# Side-chain changes in a minibinder against an ArsR/SmtB family transcription factor

Target sequence: MDEHGELLHIDQPAATRIRQAGLATADAERVAGVLKGLADPTRLNLALALRDGQELCVCDLSWIARRSQNLVSHHMKVLRTEGLVTARKDGKMTMFKLTPTGHALVTIAGHLADRSHS

Starting binder sequence: NPPPYTKKEIEELIEYAAKAVKEAQEASPEEGEPMSPSELDALIAAIYFILIAFGVKIEYVDFREKVKELLQ

Structure prediction before any mutation:
Amino acid sequence: MDEHGELLHIDQPAATRIRQAGLATADAERVAGVLKGLADPTRLNLALALRDGQELCVCDLSWIARRSQNLVSHHMKVLRTEGLVTARKDGKMTMFKLTPTGHALVTIAGHLADRSHS
Amino acid sequence: NPPPYTKKEIEELIEYAAKAVKEAQEASPEEGEPMSPSELDALIAAIYFILIAFGVKIEYVDFREKVKELLQ
């Protein structure tokens, strides 16, 4: 029995490669945050709407998603906090668009969802 | 239950993922700051978790290495 550092099932070169490929704590927190941002069906559909519409206000998103503006605003705040959307003011309206990271993730999720229905 | 992804389908998904990552990489300077190496790694890892959520059978280390090869 080896409780103090000997590998039991995998060889040292492979274990070293796996360790070296791992995420530092700050990077793991960033990944977990973006995944948390998309871990809601309504929020995912709002993000998909932003991909298709490019830049939308809360009122547009509310109409598209058939959800209240208060709920949509909450979801946009979550997405913005996790780096998946940016916001800008256009007069009295706030306009949202996907960040490059958000766009890539939503594109992959949409592609996989479309294939699952074929 | 959806059918399992074939080896060919997984390879096509890896290519699609690499394309999405490259496009995000290229878009980031136009939207502000270039994507840092850690931001790139985080994006690749996040895509991996989406793939496994849909039932794609691939190891993270293999996925990451193959995506990074395609970015070169």

The target is an ArsR/SmtB family transcription factor from Solirubrobacterales. The site is largely helical, with a nonpolar surface that includes Val31, Leu35, Leu105, Ile108 and Leu112, bordered by charged residues such as Asp27, Arg30, Lys97 and Arg115. The 72-residue binder covers it mainly with helices 1 and 2, while helix 3 reaches the target's Ile18 and Ala21.

All structures and outcomes here come from computational prediction, and none is a laboratory measurement. Each variant is compared with the parent sequence, the best design up to that point. Mutations always refer to the binder.

## 1. Ala20Glu, Leu43Tyr and Tyr60Trp

This variant is predicted to bind far worse. In the parent sequence, Ala20 rests on target Ala104 and Ile108, Leu43 lies against target Thr101, Ala104 and Leu105, and Tyr60 grazes target Ala21 and Leu23. All three side chains grow, so crowding is plausible, but the variant cannot be placed reliably on the target and the cause remains open.

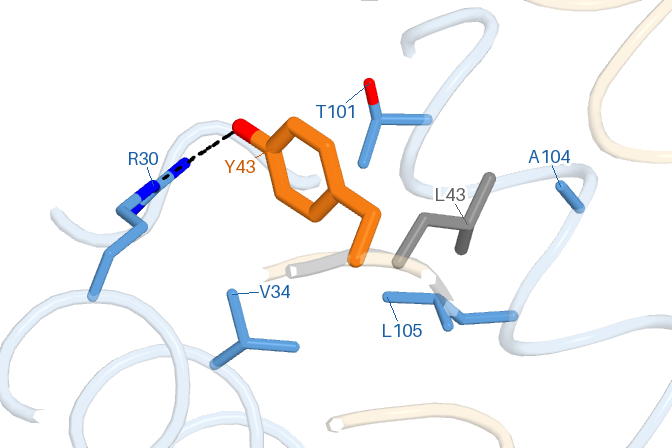
Leu43Tyr near target Thr101, Ala104 and Leu105, with the old side chain in gray, the new one in orange and target residues in blue. Throughout, dashed lines are the polar contacts of just the one model drawn; the text counts only contacts that most of the models share.

## 2. Tyr5Val, Ala27Leu and Ala46Gly

Predicted binding is much weaker with these mutations. Val5 keeps little of the tyrosine's contact with target Arg115, and Gly46 gives up the methyl group that sat on target Leu105. Leu27 still meets target Pro100, while binder Asp41 now lies near the like-charged target Asp27. Both the thinner packing and this repulsion may contribute.

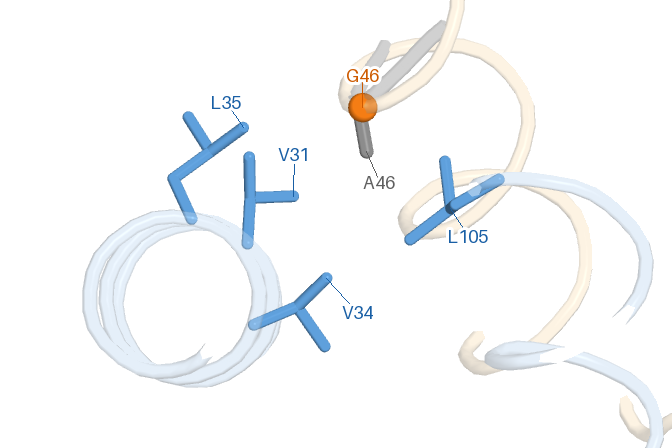
Ala46Gly with target Val31, Val34, Leu35 and Leu105.

## 3. Tyr16Leu, Ser28Ala and Leu51Phe

The combination is expected to enhance affinity, and it becomes the parent sequence. Leu16 retains target Ile108 and His111 but releases Thr107, and position 28 stays at the fringe of target Pro100. Phe51 spans target Ile108 and Leu112, where leucine reached only Leu112. Broader nonpolar coverage is a reasonable explanation, although no mutation is tested separately.

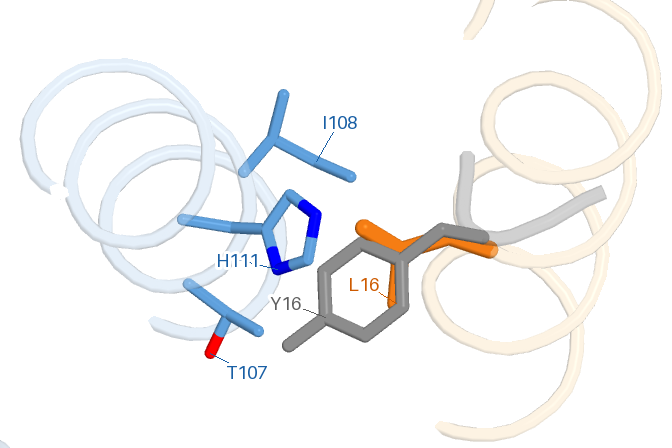
Tyr16Leu beside target Thr107, Ile108 and His111.

## 4. Ala45Tyr, Phe51Trp and Val56Met

This variant ranks far worse than the parent sequence. Tyr45 keeps target Leu23 but loses Val31, and Trp51 finds no partners beyond target Ile108 and Leu112. Met56 makes no lasting contact, and binder Tyr60 leaves target Ala21. The added bulk appears to disturb the fit without extending it.

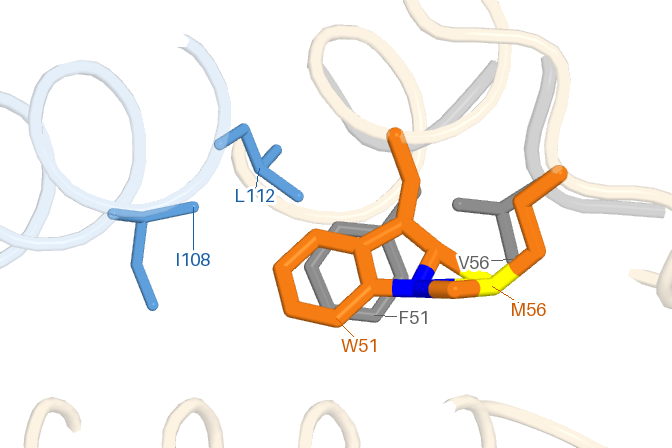
Phe51Trp and Val56Met with target Ile108 and Leu112.

## 5. Leu13Arg, Ser38Met and Glu39Met

Together these mutations are predicted to reduce affinity sharply. The variant has no dependable bound arrangement, so only the old contacts offer clues. Leu13 covers target Leu112, Ser38 hydrogen-bonds to target Asp27, and Glu39 skims target Arg30. Methionine cannot replace the serine's hydroxyl, and Arg13 would bring a positive charge toward a nonpolar residue and the nearby target Arg115.

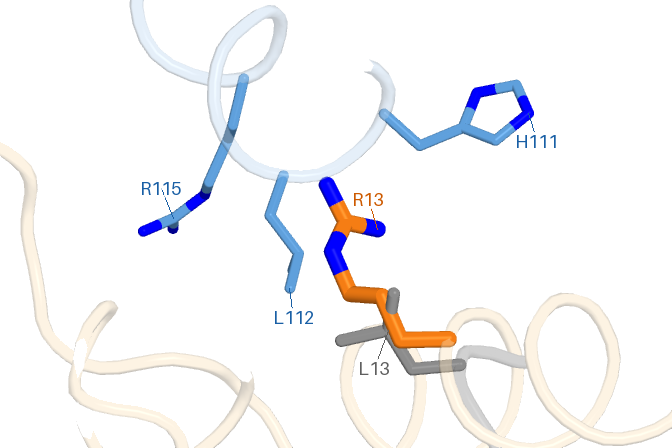
Leu13Arg near target His111, Leu112 and Arg115.

## 6. Ala20Glu

Alone, this mutation leaves predicted binding about the same and is not retained. Glu20 preserves the contacts with target Ala104 and Ile108 and adds Thr107, perhaps by laying its methylene groups along the helix with the charge exposed. This tolerance points toward Tyr43 or Trp60 as the difficulty in variant 1, although the parent sequence has since changed.

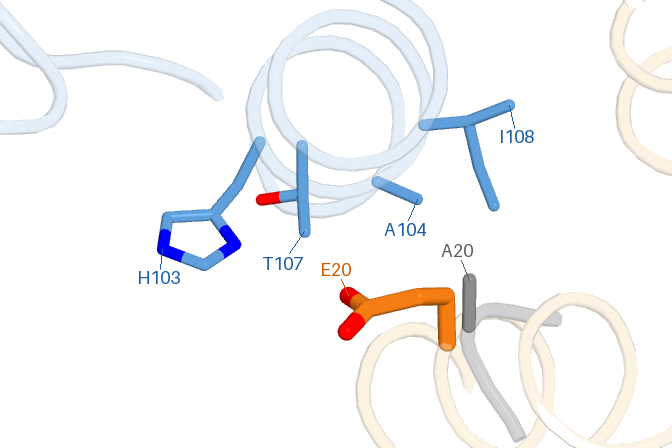
Ala20Glu with target His103, Ala104, Thr107 and Ile108.

## 7. Leu13Gln, Ala20Val and Glu39Asp

The variant is predicted to bind much worse. Gln13 exchanges packing on target Leu112 for a hydrogen bond to His111. Val20 keeps target Ala104 and Ile108, Asp39 forms a salt bridge with target Arg30, and binder Ile50 gains target Ile108. The new contacts may fail to compensate for uncovering Leu112, or the branched valine may sit poorly in helix 1.

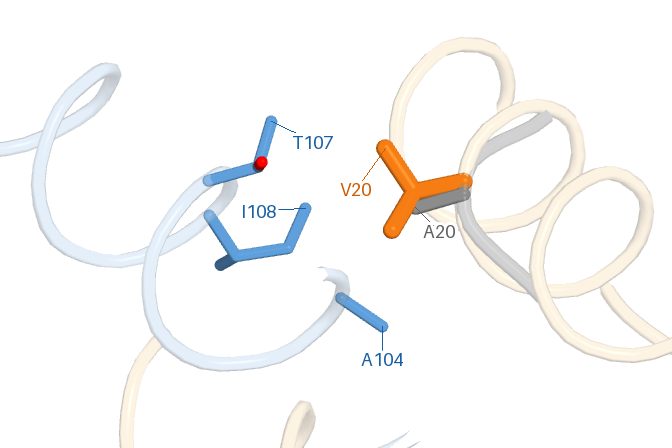
Ala20Val against target Ala104, Thr107 and Ile108.

## 8. Leu13Asn, Ala24Gly and Phe49Tyr

Predicted binding is far weaker for this set. Asn13 also trades target Leu112 for a hydrogen bond to His111, Gly24 loosens contact with target Pro100, and Tyr49 holds target Val31 but loses Leu35. Binder Ala27 and Tyr60 disengage, while binder Glu30 pairs with target Lys97 amid other small gains. Lost nonpolar packing and a helix-destabilizing glycine are both possible causes.

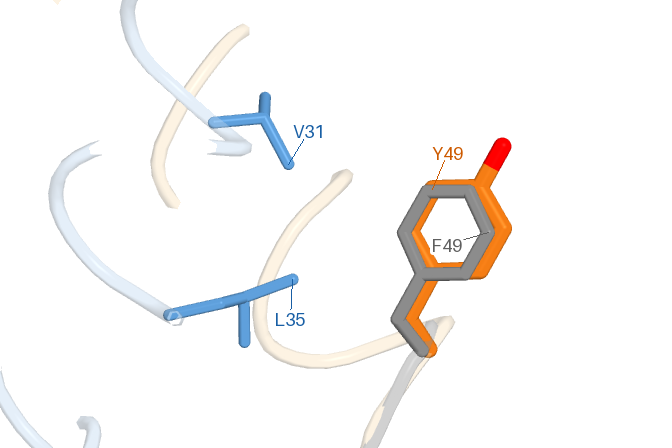
Phe49Tyr beside target Val31 and Leu35.

## 9. Glu31Tyr, Glu39Lys and Phe54Val

These mutations are expected to reduce affinity. Tyr31 spreads over target Thr86, Lys97, Thr99 and Pro100 and hydrogen-bonds to the Leu98 backbone, but sacrifices the salt bridge to Lys97. Lys39 places a like charge loosely beside target Arg30. Val54 keeps target Leu112 while losing Ala113 and Ser116. The tyrosine's wider footprint seems insufficient to offset the other changes.

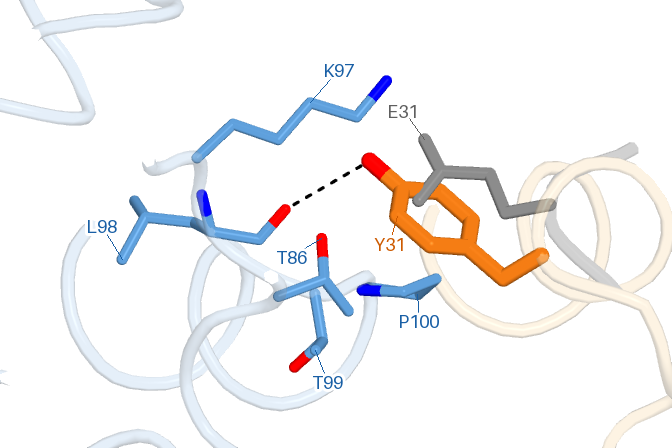
Glu31Tyr with target Thr86, Lys97, Leu98, Thr99 and Pro100.

## 10. Ala42Val

This single mutation is predicted to bind better and is carried forward. Alanine meets only target Arg30, whereas valine also reaches Asp27 and Val31. Its additional methyl groups probably fill spare room against that helix, outweighing the loss of contact between binder Tyr60 and target Ala21.

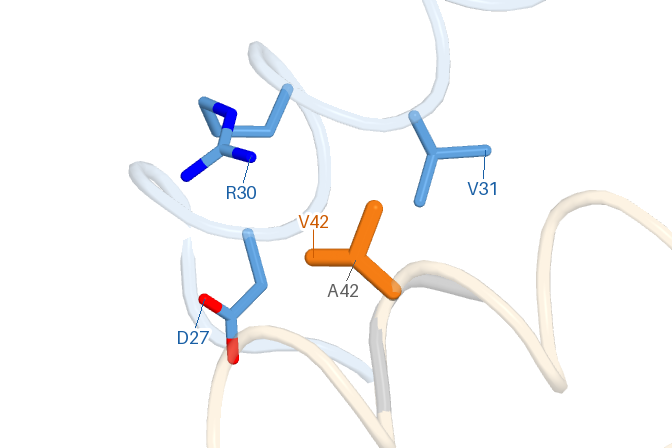
Ala42Val against target Asp27, Arg30 and Val31.

## 11. Glu9Pro, Ala17Arg and Ala45Val

The variant ranks far below the parent sequence, and its position on the target is uncertain. Proline removes the Glu9 salt bridge to target Arg115 and may distort helix 1. Arg17 puts a long, charged side chain where alanine just brushes target Ile108, and Val45 may crowd target Leu23 and Val31. These possibilities cannot be separated.

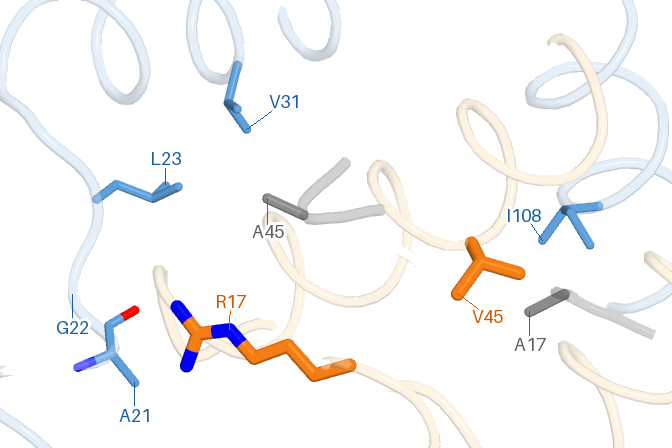
Ala45Val and Ala17Arg, laid onto the earlier design's pose, with target Ala21, Gly22, Leu23, Val31 and Ile108.

## 12. Glu31Asp

Predicted binding is essentially unchanged, so Glu31 stays. The shorter aspartate still forms the salt bridge with target Lys97, suggesting that the charge matters more here than the exact reach.

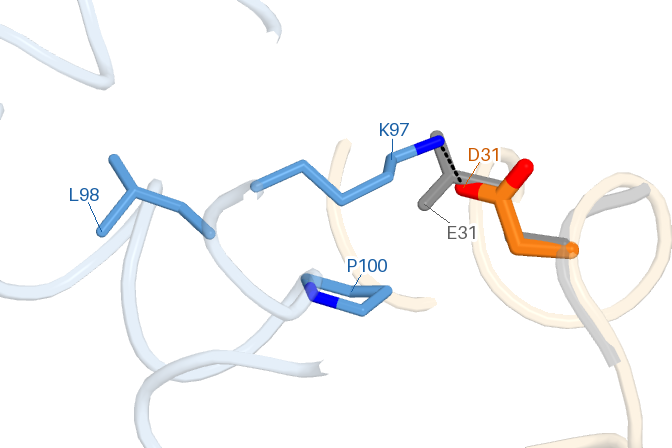
Glu31Asp near target Lys97, Leu98 and Pro100.

## 13. Glu9Leu, Leu43Asn and Phe51Ala

A large reduction in affinity is expected from this combination. Leu9 cannot pair with target Arg115, and Ala51 withdraws from target Ile108 and nearly from Leu112. Asn43 hydrogen-bonds to target Thr101 but leaves Ala104 and Leu105. Binder Tyr5 and Ala20 also lose packing. New contacts from binder Leu13, Glu39 and Ile47 apparently cannot repair losses spread so widely.

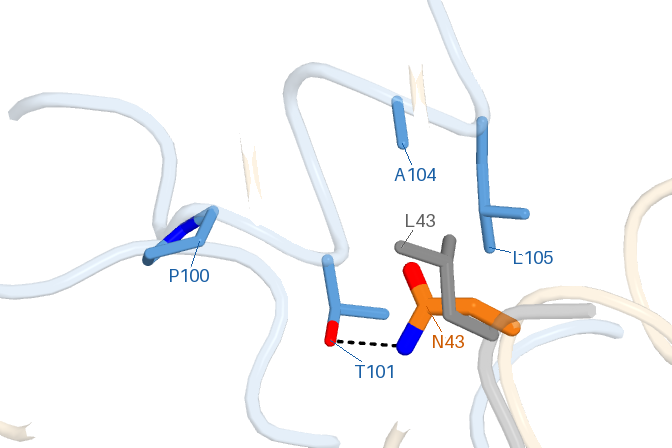
Leu43Asn with target Pro100, Thr101, Ala104 and Leu105.

## 14. Leu16Trp, Ala45Lys and Val61Ala

This variant is predicted to bind far worse. Trp16 adds target Thr107 to Ile108 and His111, but Lys45 loses target Leu23, and Ala61 no longer reaches target Arg17, Ile18 or Ala21. Binder Tyr5 leaves target Arg115, and binder Asp41 and Val42 move away from target Asp27. Loss of the helix 3 anchor is one likely contributor.

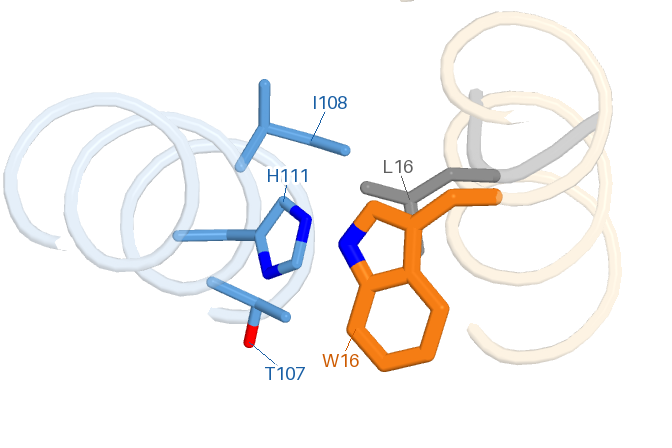
Leu16Trp beside target Thr107, Ile108 and His111.

## 15. Phe54Tyr

With this mutation, predicted binding is weaker. Both rings lie on target Leu112 and Ala113, so the contacts do not explain the difference. One possibility is that the added hydroxyl is partly shielded from water without finding a hydrogen-bond partner.

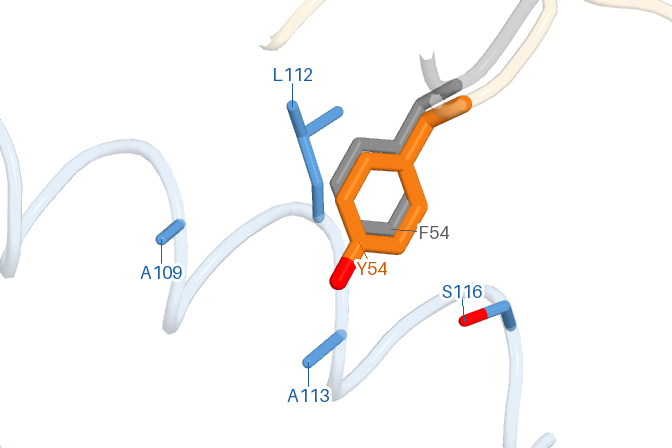
Phe54Tyr with target Ala109, Leu112, Ala113 and Ser116.

## 16. Tyr5Phe, Leu13Phe and Phe51Lys

The combination ranks worse than the parent sequence. Phe5 adds target Leu112 to its contact with Arg115, and Phe13 covers target Ile108 as well as Leu112. Lys51, however, loses Ile108 and scarcely reaches Leu112. A charge beside this nonpolar patch may cost more than the new rings provide.

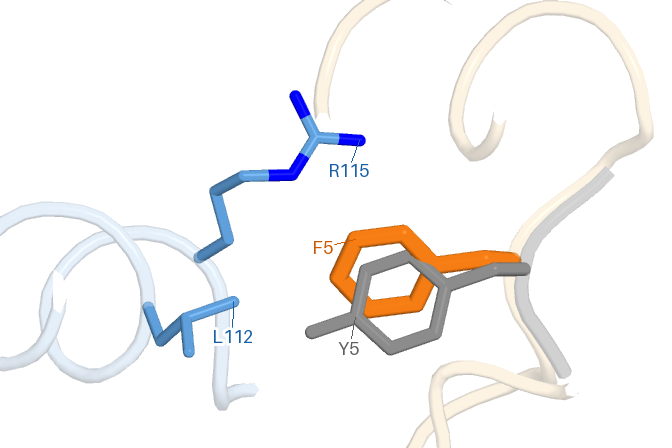
Tyr5Phe near target Leu112 and Arg115.

## 17. Leu43Gln

This variant is predicted to bind about as well as the parent sequence, which is kept. Gln43 gives up target Ala104 and Leu105 but packs against and hydrogen-bonds to Thr101. Binder Glu33 gains target Pro100 and Thr101, and binder Glu39 pairs with target Arg30. These gains may balance the lost packing. Since Asn43 makes similar contacts, that loss alone is unlikely to explain variant 13.

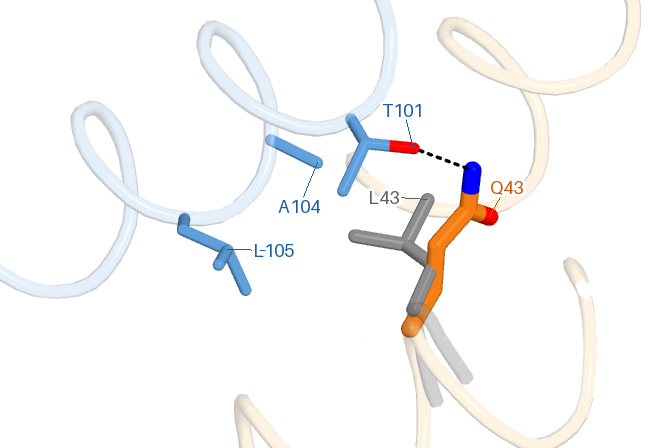
Leu43Gln with target Thr101, Ala104 and Leu105.

## 18. Asp41Asn, Phe49Gly and Phe54Gly

These mutations are expected to enhance affinity and are retained. Asn41 removes a negative charge near target Asp27 and lightly meets Leu23. The glycines keep only traces of the rings' contacts, with target Leu35 at position 49 and Leu112 at position 54. Binder Phe51 loses target Leu112, but binder Ile50 gains target Ile108, and binder Tyr60 and Arg64 settle on target Ala21. Relief of repulsion, closer seating without the rings, or both could be responsible.

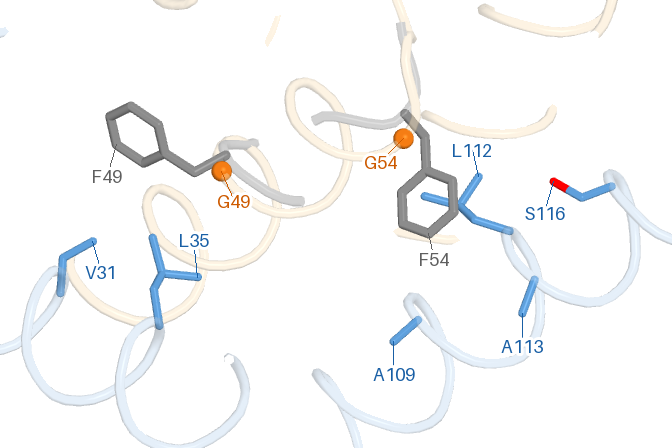
Phe54Gly and Phe49Gly with target Val31, Leu35, Ala109, Leu112, Ala113 and Ser116.

## The final design

Variant 18 is the best overall. It carries Tyr16Leu, Ser28Ala, Asp41Asn, Ala42Val, Phe49Gly, Leu51Phe and Phe54Gly, and it is predicted to bind far better than the starting design, with a confidently modelled interface.

Final binder sequence: NPPPYTKKEIEELIELAAKAVKEAQEAAPEEGEPMSPSELNVLIAAIYGIFIAGGVKIEYVDFREKVKELLQ

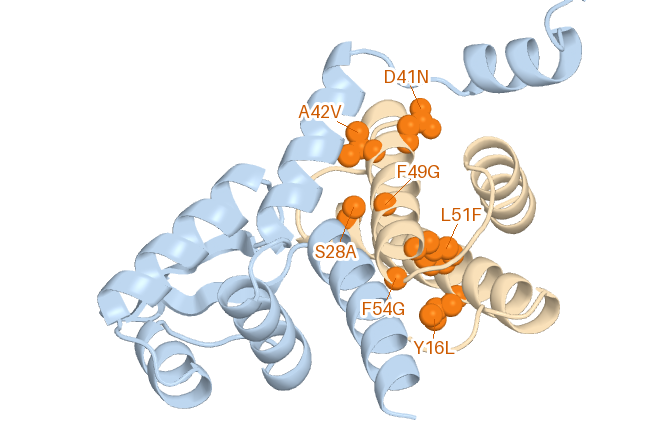
The final complex, with the target in pale blue, the binder in pale orange and side chains that differ from the start as orange spheres.

## What the predictions favor against this target

The predictions favor nonpolar coverage of the target helix running from Thr101 to Leu112. Binder Leu13, Leu16, Ala20, Leu43, Ala46, Ile47, Ile50 and Phe51 supply it, with Ala24 and Ala27 resting on target Pro100. Position 20 tolerates glutamate and position 43 glutamine, neither with a predicted benefit. Near target Val31, compact side chains are preferred: valine at binder position 42, the only improvement isolated to one mutation, and alanine at 45. Binder Val61 holds helix 3 against target Ile18 and Ala21.

At the rim, the favored design matches the target's positive charges with acids. Binder Glu9 pairs with Arg115, an acid of either length at position 31 with Lys97, and binder Asp62 and Glu65 with Arg17. Facing target Asp27, it has a hydrogen-bonding Ser38 and a neutral residue at 41.

The predictions disfavor tyrosine at binder position 54. On the weaker evidence of combined mutations, they also disfavor polar residues at 13, larger residues at 45, alanine, lysine or tryptophan at 51, and truncation at 46 or 61. Additional contacts do not ensure stronger predicted binding, and the rings at 49 and 54 appear dispensable, at least when removed together alongside Asp41Asn.